# Mutating a nanobody against a NifU domain protein

The target was a protein from Streptomycetaceae containing a NifU C-terminal domain, a fold associated with iron-sulfur cluster assembly. Its binding site combined helical surfaces with a neighboring loop, forming a hydrophobic patch bordered by charged and polar groups.

Target sequence: MTNKDISDEAVSQALAPLAQTLAADDYQLNCARSAPHHVLVTVTAGPAACADCLVPKELIERMALQRLRALGPSAPWAVEVRYPTDPAETITR

Starting nanobody: QVQLVESGGGLVQPGGSLRLSCAASGFTFSKKNMYWVRQPPGKGLEWVSGILRVDNTTIYADSVEGRFTIIRDNDKKMVYLQMTSLKTEDTAVYYCAKGSKDNYPDDAKYEGQGTQVTVSS

The predicted pose of the binder on its target:
């Protein structure tokens, strides 16, 4: 039995419910893989974003990990979350 | 004026159960994410659980997942925390909180007095 690589599409689909939840408050969630089980989650604010509605970063990290663990329960998932309120420059303009 | 009133805490033995309640007033309850945080004795505040205004998505700290359930009732403006399989490390003052621009738990201001949960033999 060989390990099967988890596709980028599967990761995106696993996080889609979270992305839909954030989109209701005009936040966009984008994800990218920096390693097979390391996912960078970037949250950006739309022009009408509800600032009071943004979930604390720690809880977004936990929600993403829970979705990824359902996808690959034995995998050593790690999630890094970047928020629009972070002091660092955004990864896109 | 925002008011959050926690209740339902008490003394229980390990393995026991409690249901915490939070009565909310002074804001549009259905439009806010709601959270439970706790402060163990001599320690800082930590997130316990949250329930989102959109679709009622729930989230739990790893230490309580599978044991605690957060529930909201928009009609009654209530949030509950159903706790089971309690452990001594769950001993803390529990607060409910509404979503705001401030990050919780370290920077949040809490409107209620909290409710004490003590898990001891």
């Amino acid at each position: 039995m060989t390990n099967k690589d988890i596709s980028d599409e599967a990761v995106s689909q696993a996080l889609a419910p979270l992305a839909q939840t954030l989109a209701a408050d005009d936040y966009q969630l984008n994800c990218a893989r920096s390693a097979p089980h390391h996912v960078l989650v970037t949250v950006t604010a739309g022009p009408a974003a509800c600032a009071d509605c943004l979930v604390p970063k720690e809880l977004i990290e936990r929600m993403a990990l829970q979705r990824l663990r359902a996808l690959g329960p034995s995998a050593p998932w790690a999630v890094e979350v970047r928020y629009p309120t972070d002091p660092a420059e955004t990864i896109t303009r | 004026q925002v008011q959050l009133v926690e209740s339902g805490g008490g003394l229980v033995q390990p393995g026991g159960s409690l249901r915490l309640s939070c009565a909310a007033s002074g804001f549009t309850f259905s439009k806010k994410n709601m959270y439970w945080v706790r402060q163990p004795p001599g320690k800082g505040l930590e997130w316990v659980s949250g329930i989102l205004r959109v679709d009622n998505t729930t989230i739990y700290a790893d230490s309580v997942e599978g044991r605690f359930t957060i529930i909201r009732d928009n009609d009654k403006k209530m949030v509950y925390l159903q706790m089971t399989s309690l452990k001594t490390e769950d001993t803390a003052v529990y607060y409910c909180a509404k979503g705001s621009k401030d990050n919780y738990p370290d920077d949040a201001k809490y409107e209620g007095q909290g409710t004490q949960v003590t898990v001891s033999s």

Every structure and outcome here was computed from a model of the complex, and none was measured in an experiment. Residues are numbered sequentially along each chain, not by an antibody convention.

At the start, binder Tyr35, Trp47, Leu52 and Ile59 covered the patch made by target Val55, Pro56, Leu59 and Met63. Around it, binder Lys32, Arg53 and Asp62 formed salt bridges with target Asp52, Asp25 and Arg62, respectively. Every mutation was made in the binder, on the running best, which was initially the starting nanobody.

## 1. Ile59 to Tyr

Ile59 to Tyr was predicted to destabilize the complex greatly. The isoleucine, just past the CDR2 loop, had rested against target Leu59 and Met63, whereas the tyrosine variant could not be placed reliably. A large ring with a polar tip probably fitted this hydrophobic spot poorly, and isoleucine was kept.

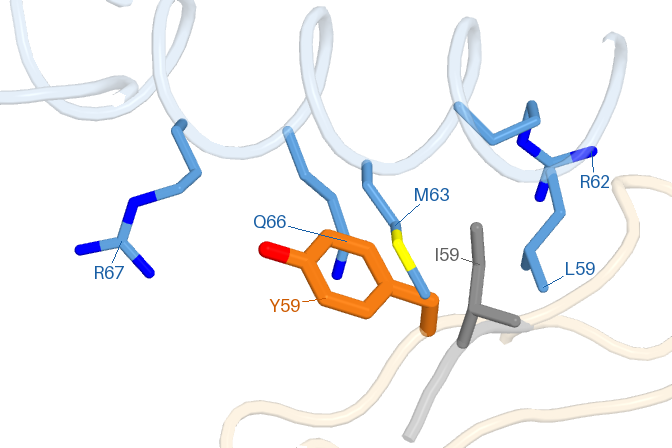
Ile59 to Tyr is shown near target Leu59, Arg62 and Met63, with the old side chain gray, the new one orange and target residues blue. Dashes in these pictures mark polar contacts in a single prediction; the discussion ignores those that don't recur across predictions.

## 2. Val54 to Thr and Asp55 to Leu

With Val54 to Thr and Asp55 to Leu, predicted binding was reduced. In CDR2, the valine had lain against target Ala24 and the aspartate had hydrogen-bonded to target Thr21. The new arrangement was uncertain, although a leucine side chain cannot make that bond. Either mutation could have contributed, and neither was retained.

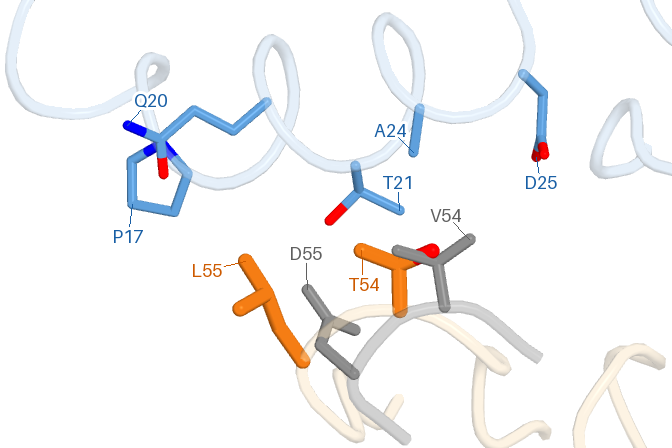
Val54 to Thr and Asp55 to Leu appear beside target Thr21, Ala24 and Asp25.

## 3. Thr58 to Lys

The Thr58 to Lys variant was expected to be a weaker binder and was set aside. This threonine, at the end of CDR2, had no consistent contact with the target, and the variant gave no dependable binding geometry. The contacts did not explain the loss.

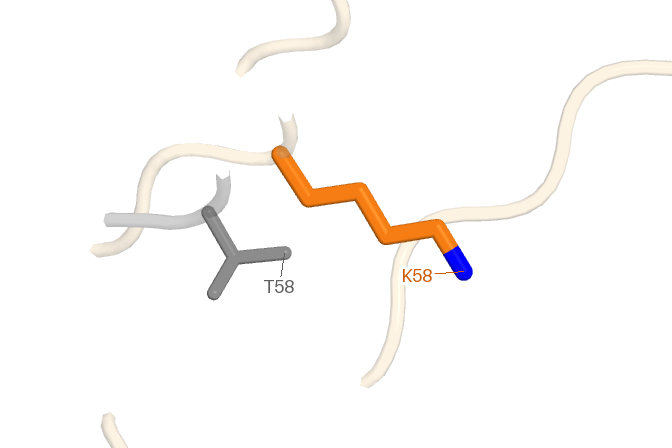
Thr58 to Lys is shown with no target residue close enough to be drawn.

## 4. Pro105 to His

Pro105 to His left predicted binding essentially unchanged. The proline, in CDR3, had only grazed target Glu58, and the histidine found no lasting partner. Apparently little was lost or gained, so the running best stayed as it was.

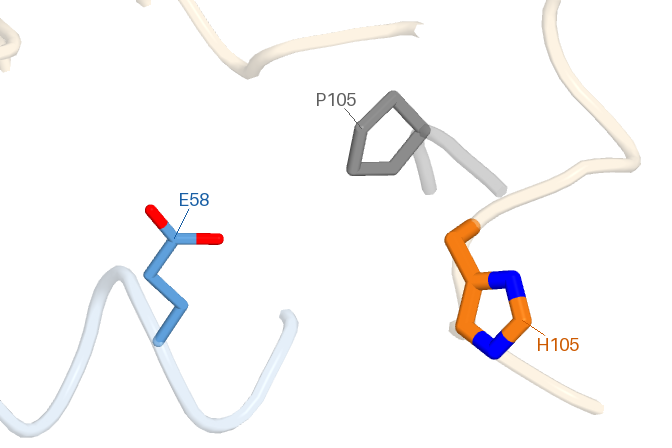
Pro105 to His is drawn beside target Glu58.

## 5. Thr57 to Ile and Tyr104 to Asp

Together, Thr57 to Ile and Tyr104 to Asp were predicted to be very harmful. Binder Thr57, in CDR2, had lightly touched target Thr21 and Met63, while binder Tyr104, in CDR3, had made no steady contact. With no reliable model of the variant, this trial alone could not separate the effect of added bulk from that of added charge. Both mutations were dropped.

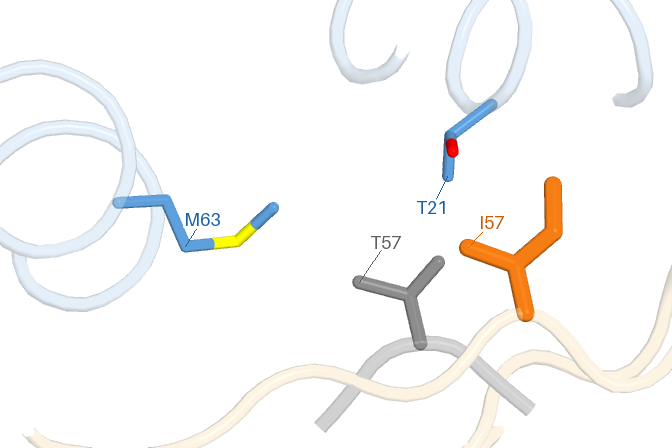
Thr57 to Ile is shown with target Thr21 and Met63.

## 6. Thr57 to Ile

With Thr57 to Ile alone, the nanobody was predicted to bind far worse. Threonine's faint contacts with target Thr21 and Met63 gave way to an uncertain placement of the binder. This mutation was thus sufficient for a large loss, leaving the effect of Tyr104 to Asp unknown. Isoleucine keeps threonine's branching but replaces its hydroxyl with an ethyl group, so small size or polarity may have mattered. Threonine stayed.

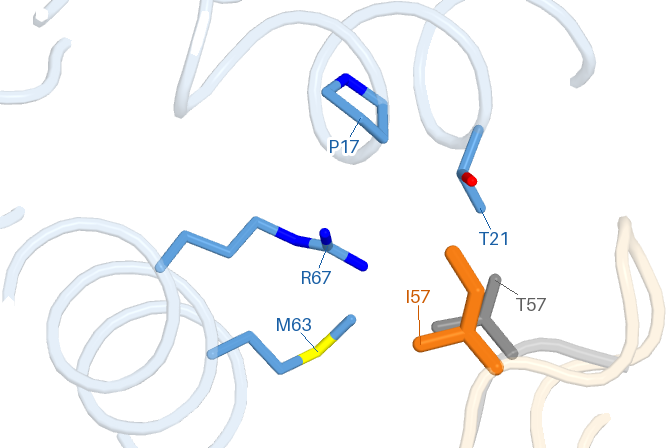
Thr57 to Ile appears among target Pro17, Thr21, Met63 and Arg67.

## 7. Arg53 to Gln and Thr57 to Ala

Predicted binding was sharply reduced by Arg53 to Gln with Thr57 to Ala. The CDR2 arginine had paired with target Asp25 and leaned on target Cys53, while the threonine had brushed target Thr21 and Met63. The variant's contacts could not be established. Losing the charge, the hydroxyl or both might have been responsible, and the pair was discarded.

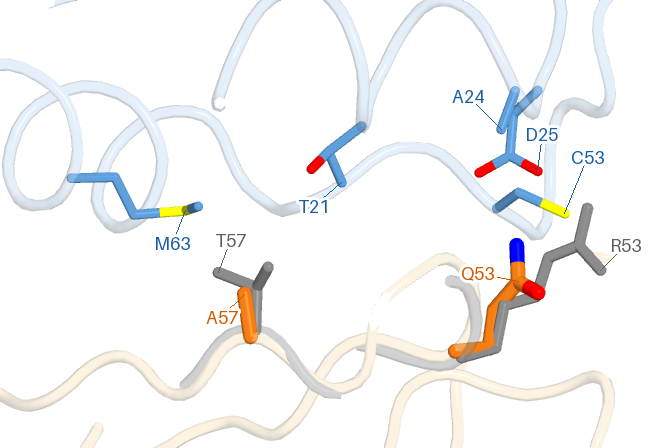
Arg53 to Gln and Thr57 to Ala are overlaid on the earlier design's pose, near target Thr21, Asp25, Cys53 and Met63.

## 8. Asn33 to Ile

Asn33 to Ile was predicted to destabilize the complex. From CDR1, the asparagine had hydrogen-bonded to the backbone of target Cys53. No trustworthy pose emerged for the variant, but a hydrocarbon side chain cannot satisfy a polar backbone group, which plausibly explained the loss. Asparagine was retained.

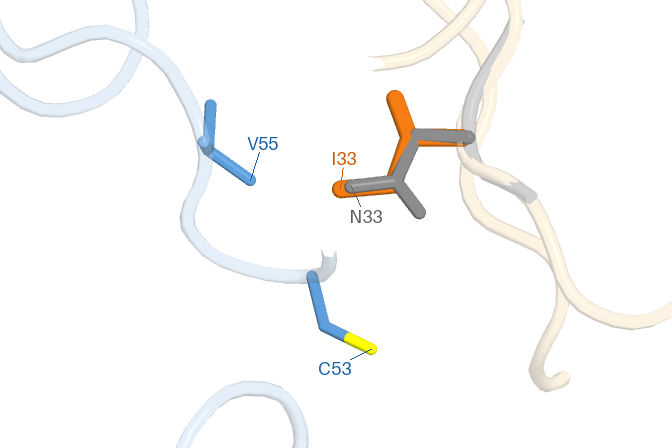
Asn33 to Ile is superimposed on the earlier design's pose beside target Cys53 and Val55.

## 9. Leu52 to Trp

Changing Leu52 to Trp gave what was expected to be a weaker binder. The leucine, near the start of CDR2, had nestled against target Val55, and the tryptophan's position was unresolved. Both side chains are hydrophobic, so the bulky, rigid indole more likely failed on shape. Leucine remained.

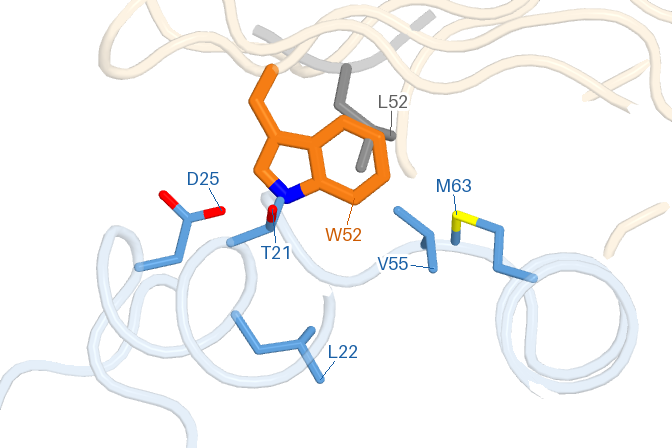
Leu52 to Trp is shown among target Thr21, Leu22, Asp25, Val55 and Met63.

## 10. Lys32 to Arg and Tyr104 to Trp

Lys32 to Arg with Tyr104 to Trp was predicted to be harmless, with no clear benefit. In CDR1, arginine preserved lysine's salt bridge to target Asp52 and also pressed against that residue. Tryptophan just reached target Glu58, where tyrosine had lacked a steady partner. These conservative changes seemed to leave the interface much as it was, and neither was carried forward.

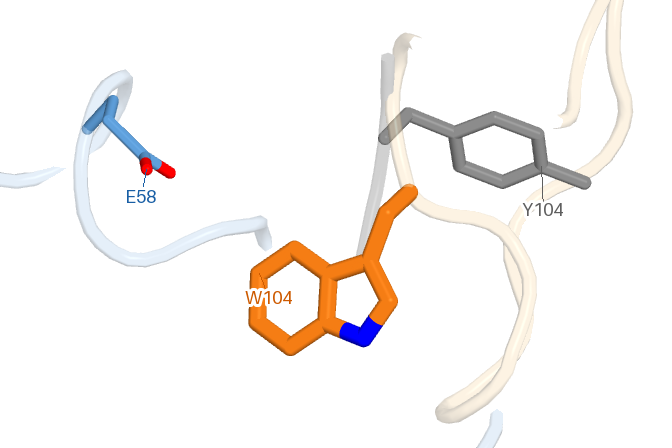
Tyr104 to Trp is drawn next to target Glu58.

## 11. Val54 to Thr

On its own, Val54 to Thr was predicted to be harmful. Valine had met the methyl group of target Ala24, whereas the variant could not be positioned with confidence. Because threonine is nearly the same shape, the loss suggested a preference for a nonpolar surface here. Valine was kept, and the separate effect of Asp55 to Leu in trial 2 remained unknown.

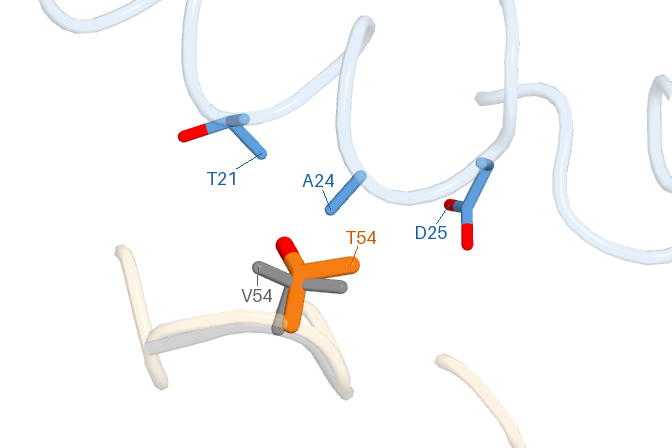
Val54 to Thr is laid onto the earlier design's pose near target Thr21, Ala24 and Asp25.

## 12. Pro105 to Phe

The Pro105 to Phe variant was predicted to bind worse and was not kept. Proline's marginal contact with target Glu58 hardly explained this, and the new contacts were uncertain. Since histidine had been tolerated, proline itself was not essential. Perhaps the larger, less polar phenyl ring was harder to accommodate.

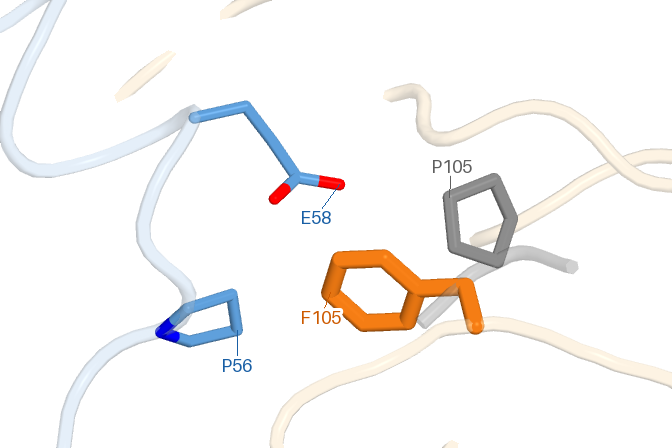
Pro105 to Phe appears with target Pro56 and Glu58.

## 13. Tyr35 to Met

Tyr35 to Met greatly reduced predicted binding. The tyrosine, on the strand following CDR1, had covered target Pro56 and Leu59, and its replacement left no convincing model of the complex. Aromatic rings often stack well against proline, and flexible methionine probably could not supply the same broad surface. Tyrosine stayed.

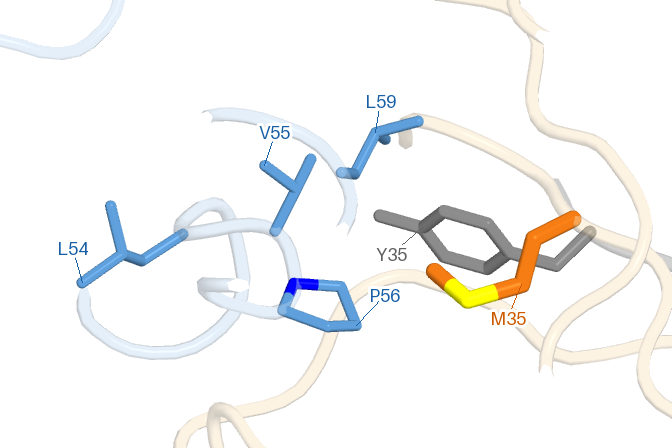
Tyr35 to Met is shown near target Val55, Pro56 and Leu59.

## 14. Thr57 to Leu

Thr57 to Leu was predicted to destabilize the complex severely and was rejected. The threonine had only skimmed target Thr21 and Met63, and the leucine variant had no well-defined pose. Two differently branched, larger hydrophobic residues had now fared similarly, suggesting limited room or a role for the hydroxyl in shaping CDR2. Light contact did not mean that a position was free to vary.

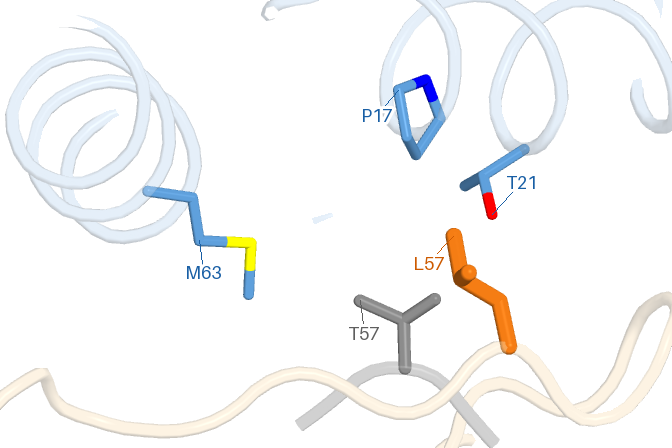
Thr57 to Leu is drawn with target Pro17, Thr21 and Met63.

## 15. Asn103 to Gln

Asn103 to Gln was predicted to stabilize the complex. The CDR3 asparagine had made no persistent contact, but glutamine hydrogen-bonded to the backbone of target Lys57 and settled against target Tyr83. Its extra methylene group probably brought the same amide chemistry within reach of the target. This variant became the running best.

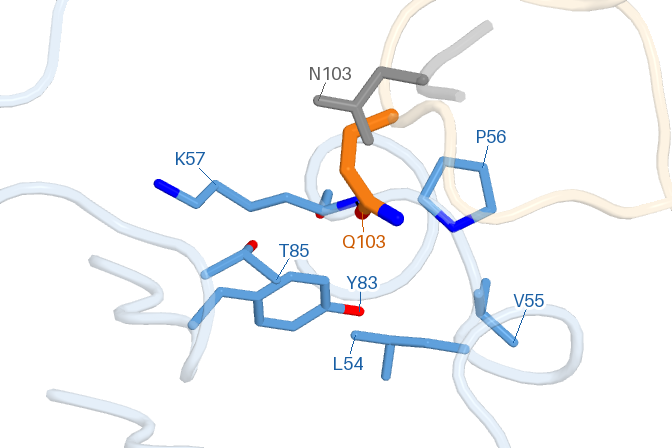
Asn103 to Gln appears near target Pro56, Lys57, Tyr83 and Thr85.

## 16. Arg53 to His

Arg53 to His improved predicted binding over the running best. Arginine's salt bridge to target Asp25 and its contact with target Cys53 were replaced by a hydrogen bond and close packing between histidine and Asp25. Nearby, binder Asp55 gained packing against target Thr21. The compact ring may have let CDR2 sit more snugly, outweighing the lost charge pair. His53 was carried forward with Gln103.

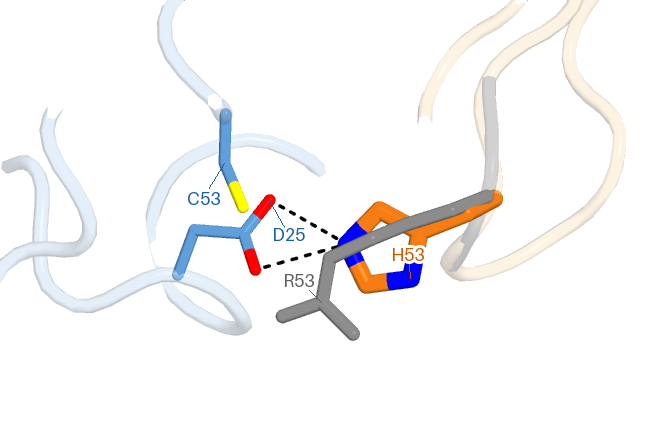
Arg53 to His is shown with target Asp25 and Cys53.

## 17. Val54 to Ser and Ile59 to Met

Combining Val54 to Ser with Ile59 to Met was expected to give a much weaker binder. The valine had contacted target Ala24, and the isoleucine target Leu59 and Met63, but the variant's interface could not be modelled reliably. Losing branched hydrophobic side chains was a plausible cause, consistent with trials 1 and 11, though the two effects could not be separated. Neither mutation was kept.

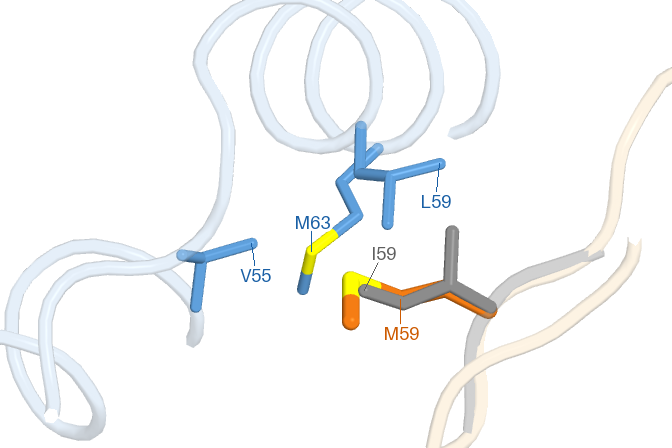
Ile59 to Met is overlaid on the earlier design's pose beside target Val55, Leu59 and Met63.

## 18. Pro105 to Met and Ala108 to Ile

Pro105 to Met with Ala108 to Ile was predicted to be helpful. Neither original CDR3 residue had steadily contacted the target in the running best. Methionine lay across target Pro56, Glu58 and Leu59, and its backbone hydrogen-bonded to Glu58, while isoleucine only brushed Pro56.

The interface also shifted elsewhere. Binder Trp47 and Ile59 gained packing against target Arg62, and binder Glu65 exchanged its hydrogen bond to target Gln66 for a salt bridge with that arginine. Binder Lys32 lost its salt bridge to target Asp52, and binder Trp47 lost its packing on target Pro56.

Flexible methionine may have fitted where the histidine and phenylalanine rings had not, but neither mutation was tested alone, so the credit belonged to the pair. Both were kept.

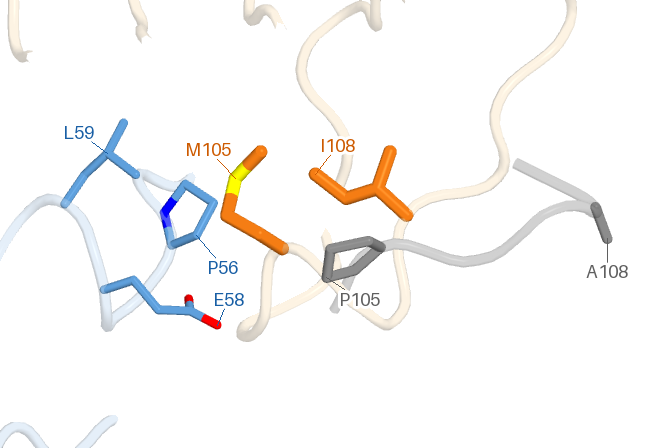
Pro105 to Met and Ala108 to Ile appear near target Pro56, Glu58 and Leu59, with the old binder laid onto the new pose.

## The best design and what the predictions favored

The best design overall carried Arg53 to His, Asn103 to Gln, Pro105 to Met and Ala108 to Ile, and was predicted to bind far better than the starting nanobody. Its interface was modelled with confidence.

Final sequence: QVQLVESGGGLVQPGGSLRLSCAASGFTFSKKNMYWVRQPPGKGLEWVSGILHVDNTTIYADSVEGRFTIIRDNDKKMVYLQMTSLKTEDTAVYYCAKGSKDQYMDDIKYEGQGTQVTVSS

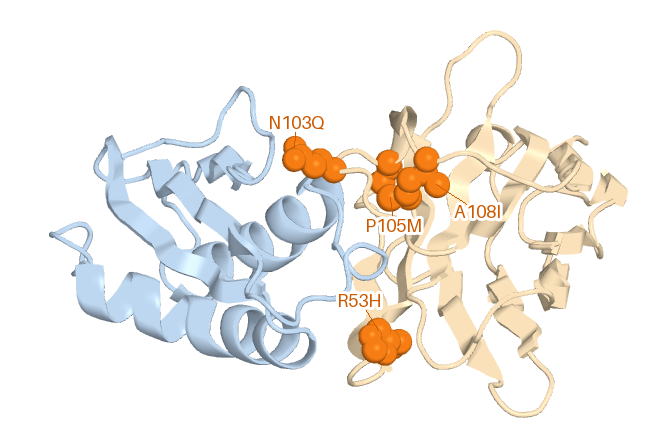
The whole final complex is shown with the target pale blue, the binder pale orange and the side chains that differ from the start as orange spheres.

The predictions favored a closely fitted hydrophobic center. On the binder, this meant aromatic Tyr35 over target Pro56 and Leu59, with aliphatic Leu52 and Ile59 covering target Val55, Leu59 and Met63, supported by binder Trp47. Nonpolar Val54 on the binder suited target Ala24.

Around that center, they favored polar groups with suitable reach: binder Asn33 for the backbone of target Cys53, binder His53 for target Asp25, and binder Gln103 for target Lys57 and Tyr83, although in the final model Gln103 made its hydrogen bond through its own backbone. Binder Met105, introduced with Ile108, extended the packing. The binder's acidic Asp62 and Glu65 paired with target Arg62, but were never varied.

The changes to avoid in the binder, according to the predictions, were large aromatic rings at positions 52 and 59, phenylalanine at 105, lysine at 58 and added polarity at 54. The models also disfavored giving up the amide at 33 and, more strongly, losing the ring at 35 or replacing the small, polar Thr57 with a larger hydrophobic residue.